# Antibody Fv design against a retrotransposon gag domain-containing protein

The starting design is an antibody Fv modelled against a retrotransposon gag domain-containing protein from *Rossellomorea marisflavi*, possibly a single domain of it. All structures and outcomes here are computed predictions, untested by experiment.

Target: MRTIKGAALIGEFNILLREMRQKLNEANIDEYVRKFERLYKRLGKFNRKNKDARFKAGFVKAEEGTGRVIDFLKGPGDPAVYKEALEMLKKAVELMPGDKT

Starting design: VH: EVQLQESGPSLVKPSQTLSLTCSVTGDSIDYLLWSWIRKFPGNKLEYMGYILSEENKYYHPSLKSRISITRDTSKNQYYLQLNSVTTEDTATYYCASSFMMVWGAGTTVTVSS VL: DIVLTQSPATLSVTPGDSVSLSCRASQSIDNKLHWYQQKSHESPRLLIKYASESLSGIPSRFSGSGSGTDFTLSINSVETEDFGMYFCQQAYTVSVTFGGGTKLEIK

Predicted complex (target, then binder):
């Protein structure tokens, strides 16, 4: 079922953000760029192939949010960009069925 | 847009504790890295450390016994405490956002008797 | 700590000249070197990150090059607003360090 795979990718986004909050420092920014770029590619592939219209807005929002985290990390580090990414993840989770983790 | 402003005493006596506040406007400090940097007379810059959360802080080893960086998200402020200061701690102190992209205006602190 | 040595300490130039500022690291830092400008009575401004990456809003006359231990900031056709201090900064370790700076001044 494609919805389960999409929900798992949104879960990975959330887990990676929590890891970054715990471990990010001045020296490992490029490590997190690579991790988020890999996730972004996987979300993009899923969204291009996903024909199930249920929860599509959530999967697309997660891809957009992942892109905004990458923009933050590669750019000047503007906190407003990171806040947009968090709101996109929050919306992505809200648009998914029932699991609150 | 994010803005940072340092505040605190301009004069501190040797052996006392230097306490500075960084007030952040334009966004929440609840996420991301917040740093303290100082510039000595003669233009030497020293990175002092950062706070992201209570579980993710860094202090430069040369300062580790004397420095504390803390935050109060309800006030959108973070703080520098430097104990047992000497005249060698005379500097301009800056707070800065993640990646040191946005800096405060700086506050000059003189340590003198 | 990783020591960054900037040279020269002072550059005196006429507007329109092109200049190069050097930063040498005490060990290889790959491309993890950033450049800042600080004008009198201002806070530092990030010009170049990761040795050569341009930033939005920074004039194209600023460019960076190098990797490993030797890094260069180039300013093509210096303008009067470019005078001030220039610092390099490494982010190879969490123990961030800065170079001693180069003062760019009018001749």
């Amino acid at each position: 079922m494609r919805t389960i795979k999409g929900a798992a990718l949104i879960g990975e986004f959330n887990i990676l953000l929590r890891e970054m909050r715990q471990k990010l420092n001045e020296a490992n920014i490029d490590e997190y760029v690579r991790k988020f770029e890999r996730l972004y590619k996987r979300l993009g592939k899923f969204n291009r192939k996903n024909k199930d219209a249920r929860f599509k807005a959530g999967f697309v929002k997660a891809e957009e949010g992942t892109g905004r985290v990458i923009d933050f990390l590669k750019g000047p580090g503007d906190p407003a960009v990171y806040k947009e990414a968090l709101e996109m993840l929050k919306k992505a989770v809200e648009l998914m069925p029932g699991d609150k983790t | 847009e994010v803005q940072l402003q340092e505040s605190g005493p301009s004069l501190v006596k040797p052996s006392q504790t230097l306490s500075l506040t960084c007030s952040v406007t334009g966004d929440s400090i609840d996420y991301l890295l917040w740093s303290w940097i100082r510039k000595f007379p003669g233009n030497k810059l020293e990175y002092m450390g950062y706070i992201l959360s209570e579980e993710n802080k860094y202090y430069h080893p040369s300062l580790k016994s004397r420095i504390s960086i803390t935050r109060d998200t309800s006030k959108n402020q973070y703080y520098l405490q430097l104990n047992s200061v000497t005249t060698e701690d005379t500097a301009t102190y800056y707070c800065a956002s993640s990646f040191m992209m946005v800096w405060g205006a700086g506050t000059t602190v003189t340590v003198s008797s | 700590d990783i020591v960054l040595t900037q040279s020269p300490a002072t550059l005196s130039v006429t507007p329109g000249d092109s200049v190069s500022l050097s930063c040498r690291a005490s060990q290889s830092i790959d491309n993890k070197l950033h450049w800042y400008q600080q004008k009198s009575h201002e806070s530092p401004r990030l010009l170049i990150k990761y040795a050569s990456e341009s930033l939005s809003g920074i004039p194209s006359r600023f460019s960076g090059s190098g990797s490993g231990t030797d890094f260069t900031l180039s300013i093509n056709s210096v303008e009067t607003e470019d005078f001030g201090m220039y610092f390099c900064q490494q982010a190879y370790t969490v123990s961030v360090t800065f170079g001693g700076g180069t003062k760019l001044e009018i001749k």

Binder residues are marked HC (heavy chain) or LC (light chain), numbered sequentially along each chain. Unmarked residues belong to the target.

HC Tyr31, HC Leu32 and HC Phe99 cover a largely hydrophobic surface that includes Phe72, Pro79 and Tyr82. CDR-H2 meets the end of the helix carrying Arg21 and Gln22, and both chains touch the following loop at Asn25 and Glu26.

## Round 1: proline in place of LC Lys32, methionine in place of LC Lys49, glutamate in place of LC Tyr50

The model estimates that these mutations greatly diminish binding. No reliable pose emerges. LC Lys32 forms a salt bridge with the target's Asp30, and LC Lys49 hydrogen-bonds to the Lys74 and Gly75 backbone. Neither replacement can do that, and the new glutamate may repel Asp30.

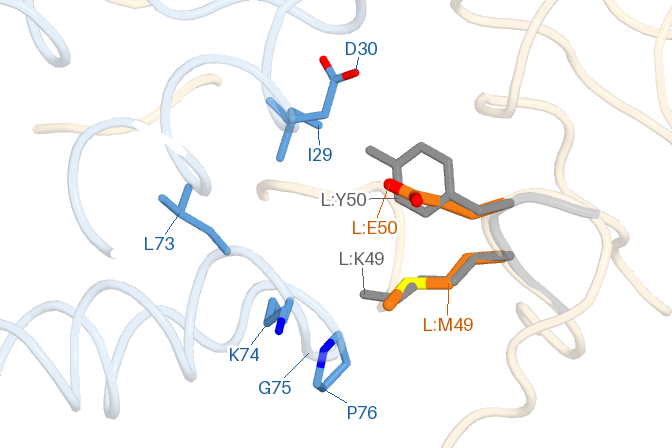
LC Met49 and LC Glu50 overlaid on the earlier pose near target Asp30 and Lys74, with old side chains gray, new ones orange and target residues blue. Here and below, any dashes link polar atoms that lie close in one sampled model; only those that persist from model to model count as bonds in the text.

## Round 2: arginine in place of HC Asp30, methionine in place of HC Phe99

Binding-wise, this variant is predicted to be severely impaired. Its placement is uncertain. Arginine puts a positive charge where aspartate pairs with Arg21, while methionine removes a ring packed against Ile29, Phe72 and Leu73. Either could be responsible.

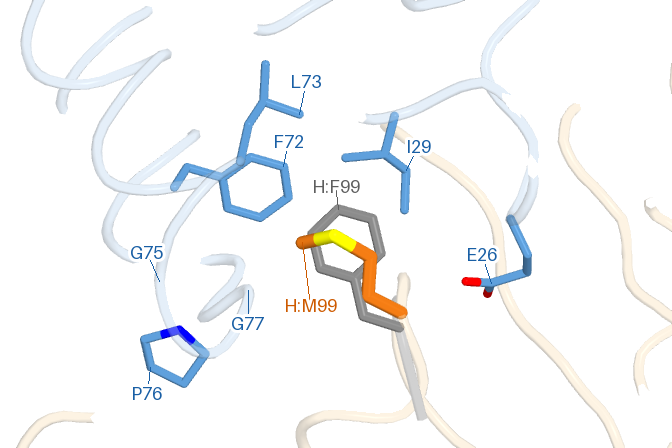
Methionine in place of HC Phe99, with target Ile29, Phe72 and Leu73.

## Round 3: tyrosine in place of HC Met100

With this tyrosine, predicted binding worsens. The methionine, in CDR-H3, only grazes Glu26, and the variant has no dependable pose, so the contacts do not explain the loss.

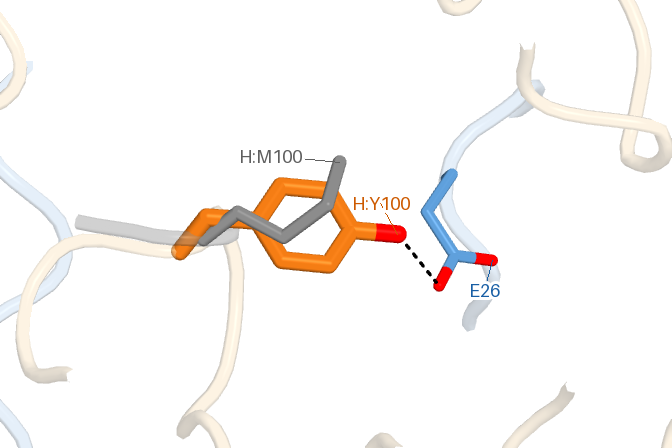
Tyrosine in place of HC Met100, with target Glu26.

## Round 4: serine in place of HC Leu32, alanine in place of HC Leu52, aspartate in place of HC Ser98

This variant is expected to associate less readily than the running best. The model cannot place it confidently. The leucines pack against Phe72, Pro79 and Tyr82 (HC Leu32) and Arg21 (HC Leu52). Shrinking them and adding a charge near Phe72 plausibly weakens the hydrophobic contact.

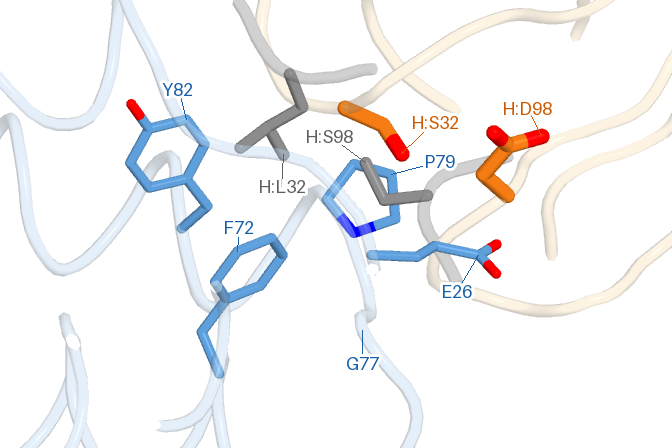
HC Ser32 and HC Asp98, with target Phe72, Pro79 and Tyr82.

## Round 5: valine in place of HC Tyr31, glutamate in place of LC Lys49

With these mutations, modelled binding is badly compromised. No trustworthy pose remains. Valine probably cannot span Pro79, Tyr82, Lys83 and Leu86 as tyrosine does, and glutamate cannot donate the lysine's hydrogen bonds to the target backbone.

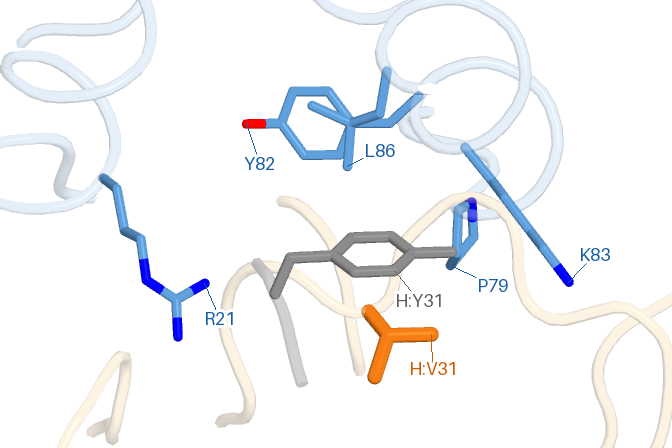
HC Val31 overlaid on the earlier pose, with target Tyr82, Lys83 and Leu86.

## Round 6: glutamate in place of HC Asp30, phenylalanine in place of HC Leu52, leucine in place of LC Val94

These mutations send predicted binding far below the running best. The pose is unresolved. All three enlarge side chains already touching Arg21 or Asn25, so crowding is a possible cause.

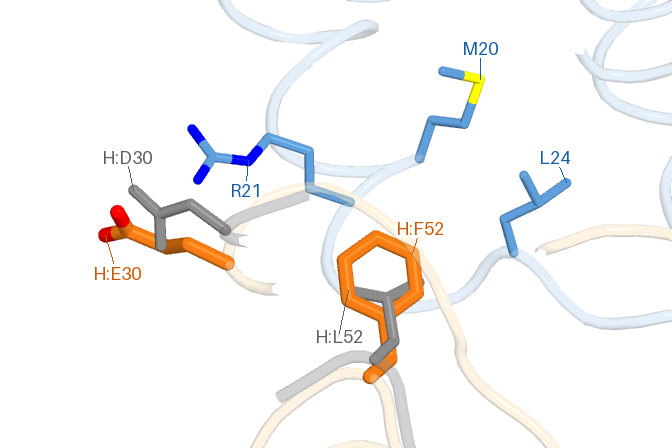
HC Phe52 and HC Glu30, with target Met20, Arg21 and Leu24.

## Round 7: lysine in place of HC Ser35

The model estimates that this lysine boosts binding. Serine scarcely reaches Glu26, whereas the longer, positive lysine packs against it and forms a salt bridge, the likely source of the gain. HC Asn56 also picks up a hydrogen bond to the Arg21 backbone. This becomes the running best.

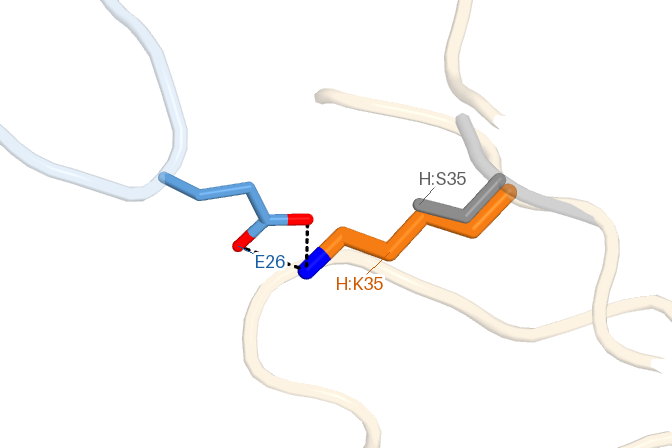
Lysine in place of HC Ser35, with target Glu26.

## Round 8: phenylalanine in place of HC Leu52, serine in place of HC Asn56, tyrosine in place of HC Met100

Binding-wise, this variant is predicted to be impaired. Position 52 shifts its packing from Arg21 to Gln22, and the tyrosine only brushes Pro76. Serine loses the asparagine's hydrogen bonds to the backbone of Arg21, Gln22 and Leu24, which may contribute.

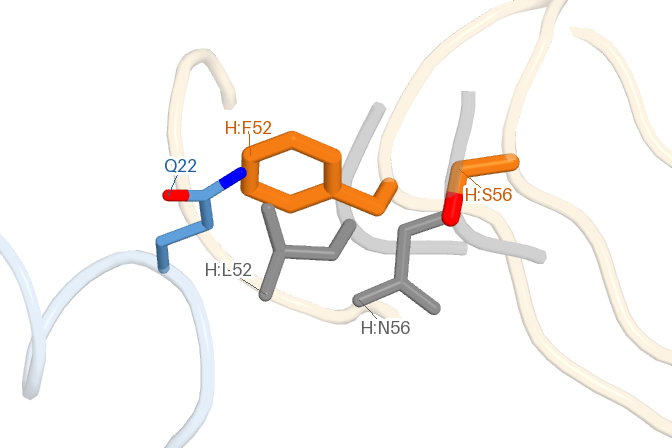
HC Ser56 and HC Phe52 near target Gln22, with the old binder overlaid on the new pose.

## Round 9: tyrosine in place of HC Leu33, valine in place of HC Lys35, histidine in place of HC Tyr50

With these mutations, predicted binding improves. Where leucine packs only against Leu24, HC Tyr33 lies along Leu24, Asn25 and Glu26 and hydrogen-bonds to Glu26. That may outweigh losing the lysine's salt bridge and HC Tyr50's bond to the Leu24 backbone, though no mutation is tested alone. All three carry forward.

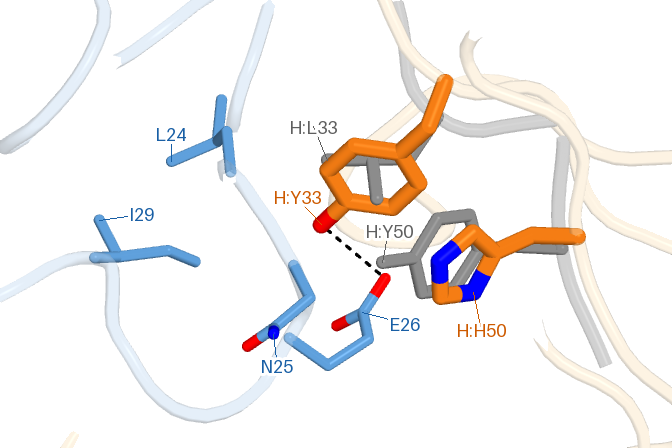
HC Tyr33 and HC His50, with target Leu24, Asn25 and Glu26.

## Round 10: glutamate in place of HC Asp30, serine in place of HC Asn56

This variant is expected to associate about as readily as the running best, which stays. Glutamate loses a backbone hydrogen bond to Arg21, while serine preserves the asparagine's bond to the Gln22 backbone. Neither original side chain appears essential here.

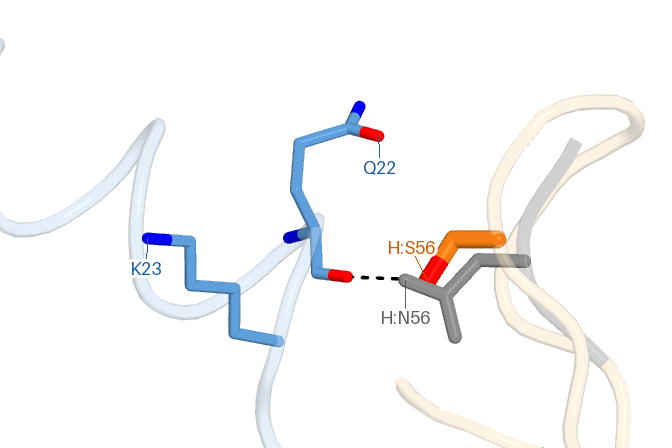
Serine in place of HC Asn56, with target Gln22 and Lys23.

## Round 11: proline in place of HC Tyr33, phenylalanine in place of HC Leu52, glycine in place of HC Tyr58

With these mutations, modelled binding is severely compromised. No convincing pose forms. Proline removes the ring and hydroxyl that engage the Glu26 loop, and phenylalanine adds bulk beside Arg21 and Gln22. HC Tyr58 has no stable target contact, but glycine might loosen CDR-H2.

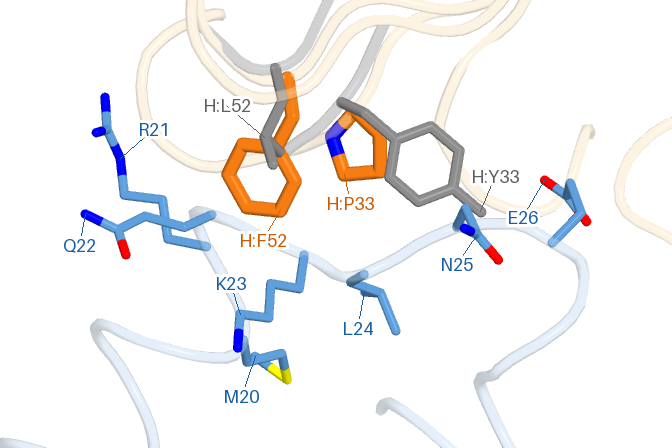
HC Phe52 and HC Pro33, with target residues Met20 through Glu26.

## Round 12: glutamate in place of HC Asp30, lysine in place of HC Val35

This pair sends predicted binding far below the running best. Lysine restores its salt bridge to Glu26, but glutamate loses touch with Arg21, and HC Met101 and LC Leu46 lose packing on Gly77 and Pro76. Since the glutamate is tolerated in round 10, lysine may fit poorly alongside HC Tyr33, which already engages Glu26.

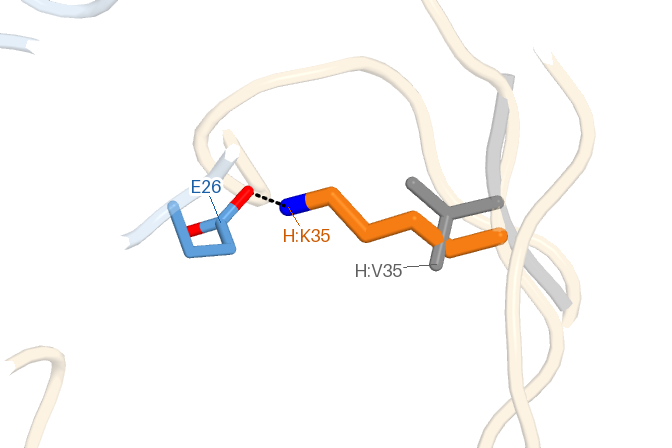
Lysine in place of HC Val35, with target Glu26.

## Round 13: isoleucine in place of HC Asp27, serine in place of HC Leu52

The model estimates that these mutations boost binding. The aspartate, by now without its salt bridge to Lys83, makes little contact, whereas isoleucine packs against Pro79 and Lys83. Serine trades leucine's packing for a hydrogen bond to the Gln22 backbone, as HC Asn56 loses its own. HC Gly26 gains a backbone hydrogen bond to Lys83, and HC Asp30 regains its Arg21 salt bridge. The credit cannot be divided, and both mutations carry forward.

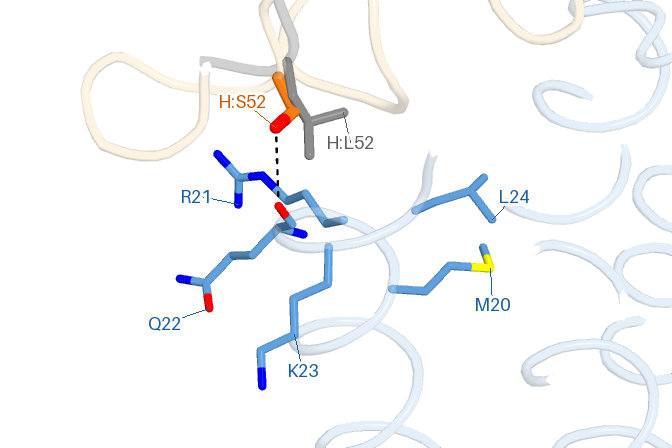
Serine in place of HC Leu52, with target Arg21, Gln22 and Lys23.

## Round 14: phenylalanine in place of HC Leu32

Binding-wise, the phenylalanine variant is predicted to be impaired. The ring keeps leucine's contacts with Phe72 and Tyr82 and adds Met20, Arg21 and Leu24. The extra contact does not help, perhaps because the ring overfills the space.

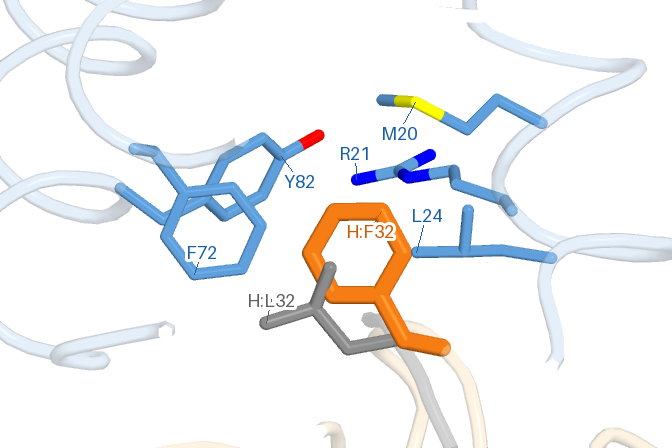
Phenylalanine in place of HC Leu32, with target Met20, Phe72 and Tyr82.

## Round 15: proline in place of HC Asp30, arginine in place of LC Glu53

With these mutations, predicted binding holds about level. Proline gives up the salt bridge and hydrogen bond to Arg21, while arginine gains a hydrogen bond to the Lys74 backbone. These effects may cancel, and the running best stays.

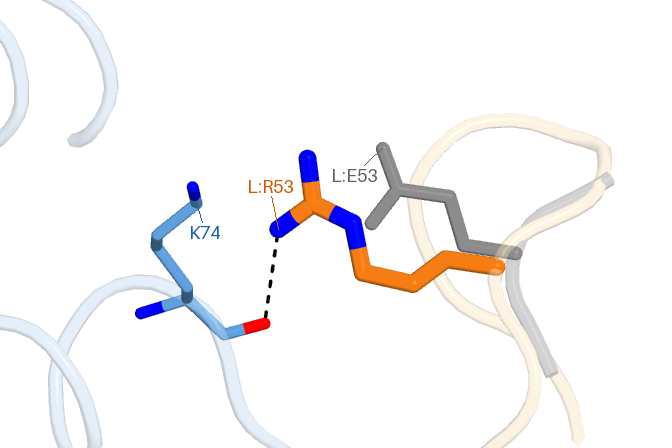
Arginine in place of LC Glu53, with target Lys74.

## Round 16: methionine in place of HC Asp30, tryptophan in place of HC Tyr31, tyrosine in place of HC Phe99

This variant is expected to associate about as readily as the running best, which again stays. Methionine drops the bonds to Arg21, but tryptophan packs against that residue while still covering Tyr82 and Leu86. Tyrosine retains most of phenylalanine's packing and hydrogen-bonds to the Leu73 backbone, a contact LC Lys49 loses.

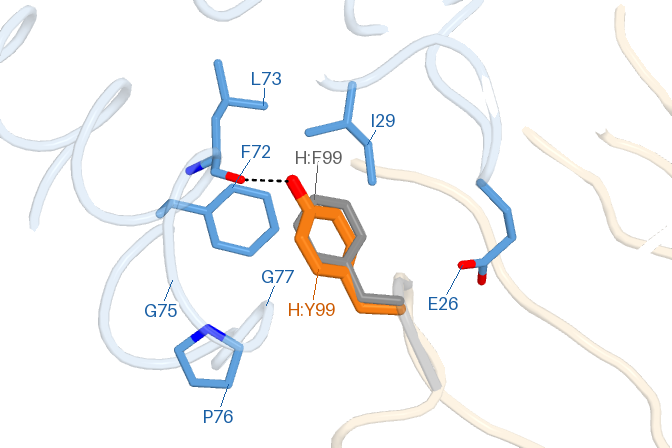
Tyrosine in place of HC Phe99, with target Ile29, Phe72 and Leu73.

## The final design

The round 13 design is the best overall, with a confidently modelled interface and much better predicted binding than the start. It carries HC Ile27, HC Tyr33, HC Val35, HC His50 and HC Ser52.

Final design: VH: EVQLQESGPSLVKPSQTLSLTCSVTGISIDYLYWVWIRKFPGNKLEYMGHISSEENKYYHPSLKSRISITRDTSKNQYYLQLNSVTTEDTATYYCASSFMMVWGAGTTVTVSS VL: DIVLTQSPATLSVTPGDSVSLSCRASQSIDNKLHWYQQKSHESPRLLIKYASESLSGIPSRFSGSGSGTDFTLSINSVETEDFGMYFCQQAYTVSVTFGGGTKLEIK

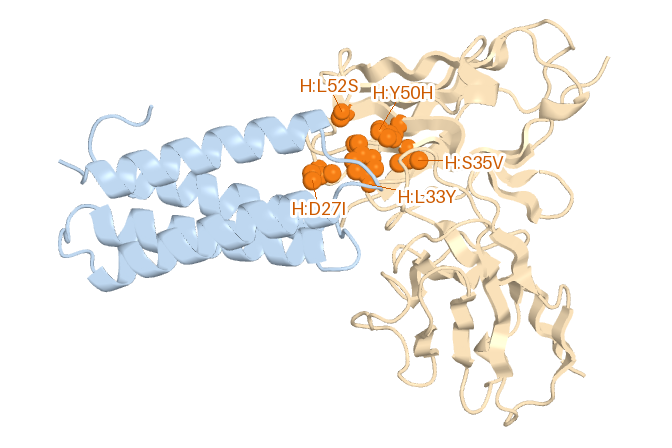
The final complex, with the target pale blue, the binder pale orange and the mutated side chains as orange spheres.

## What this target wants

The predictions favor hydrophobic coverage from Phe72 to Leu86: aromatics at HC 31 and HC 99, leucine at HC 32 and isoleucine at HC 27. They also favor one side-chain partner for Glu26 from CDR-H1, best supplied as tyrosine at HC 33 with valine at HC 35, and a small polar residue at HC 52 beside the Gln22 backbone. The lysines at LC 32 and LC 49 are worth keeping for the target's Asp30 and the backbone around Gly75. HC 30 tolerates several replacements in combination. Most of these preferences are inferred from grouped mutations.

The predictions argue against phenylalanine at HC 32, tyrosine at HC 100 and probably lysine at HC 35 alongside HC Tyr33. Every variant with phenylalanine at HC 52 also fares worse, though that mutation is never isolated.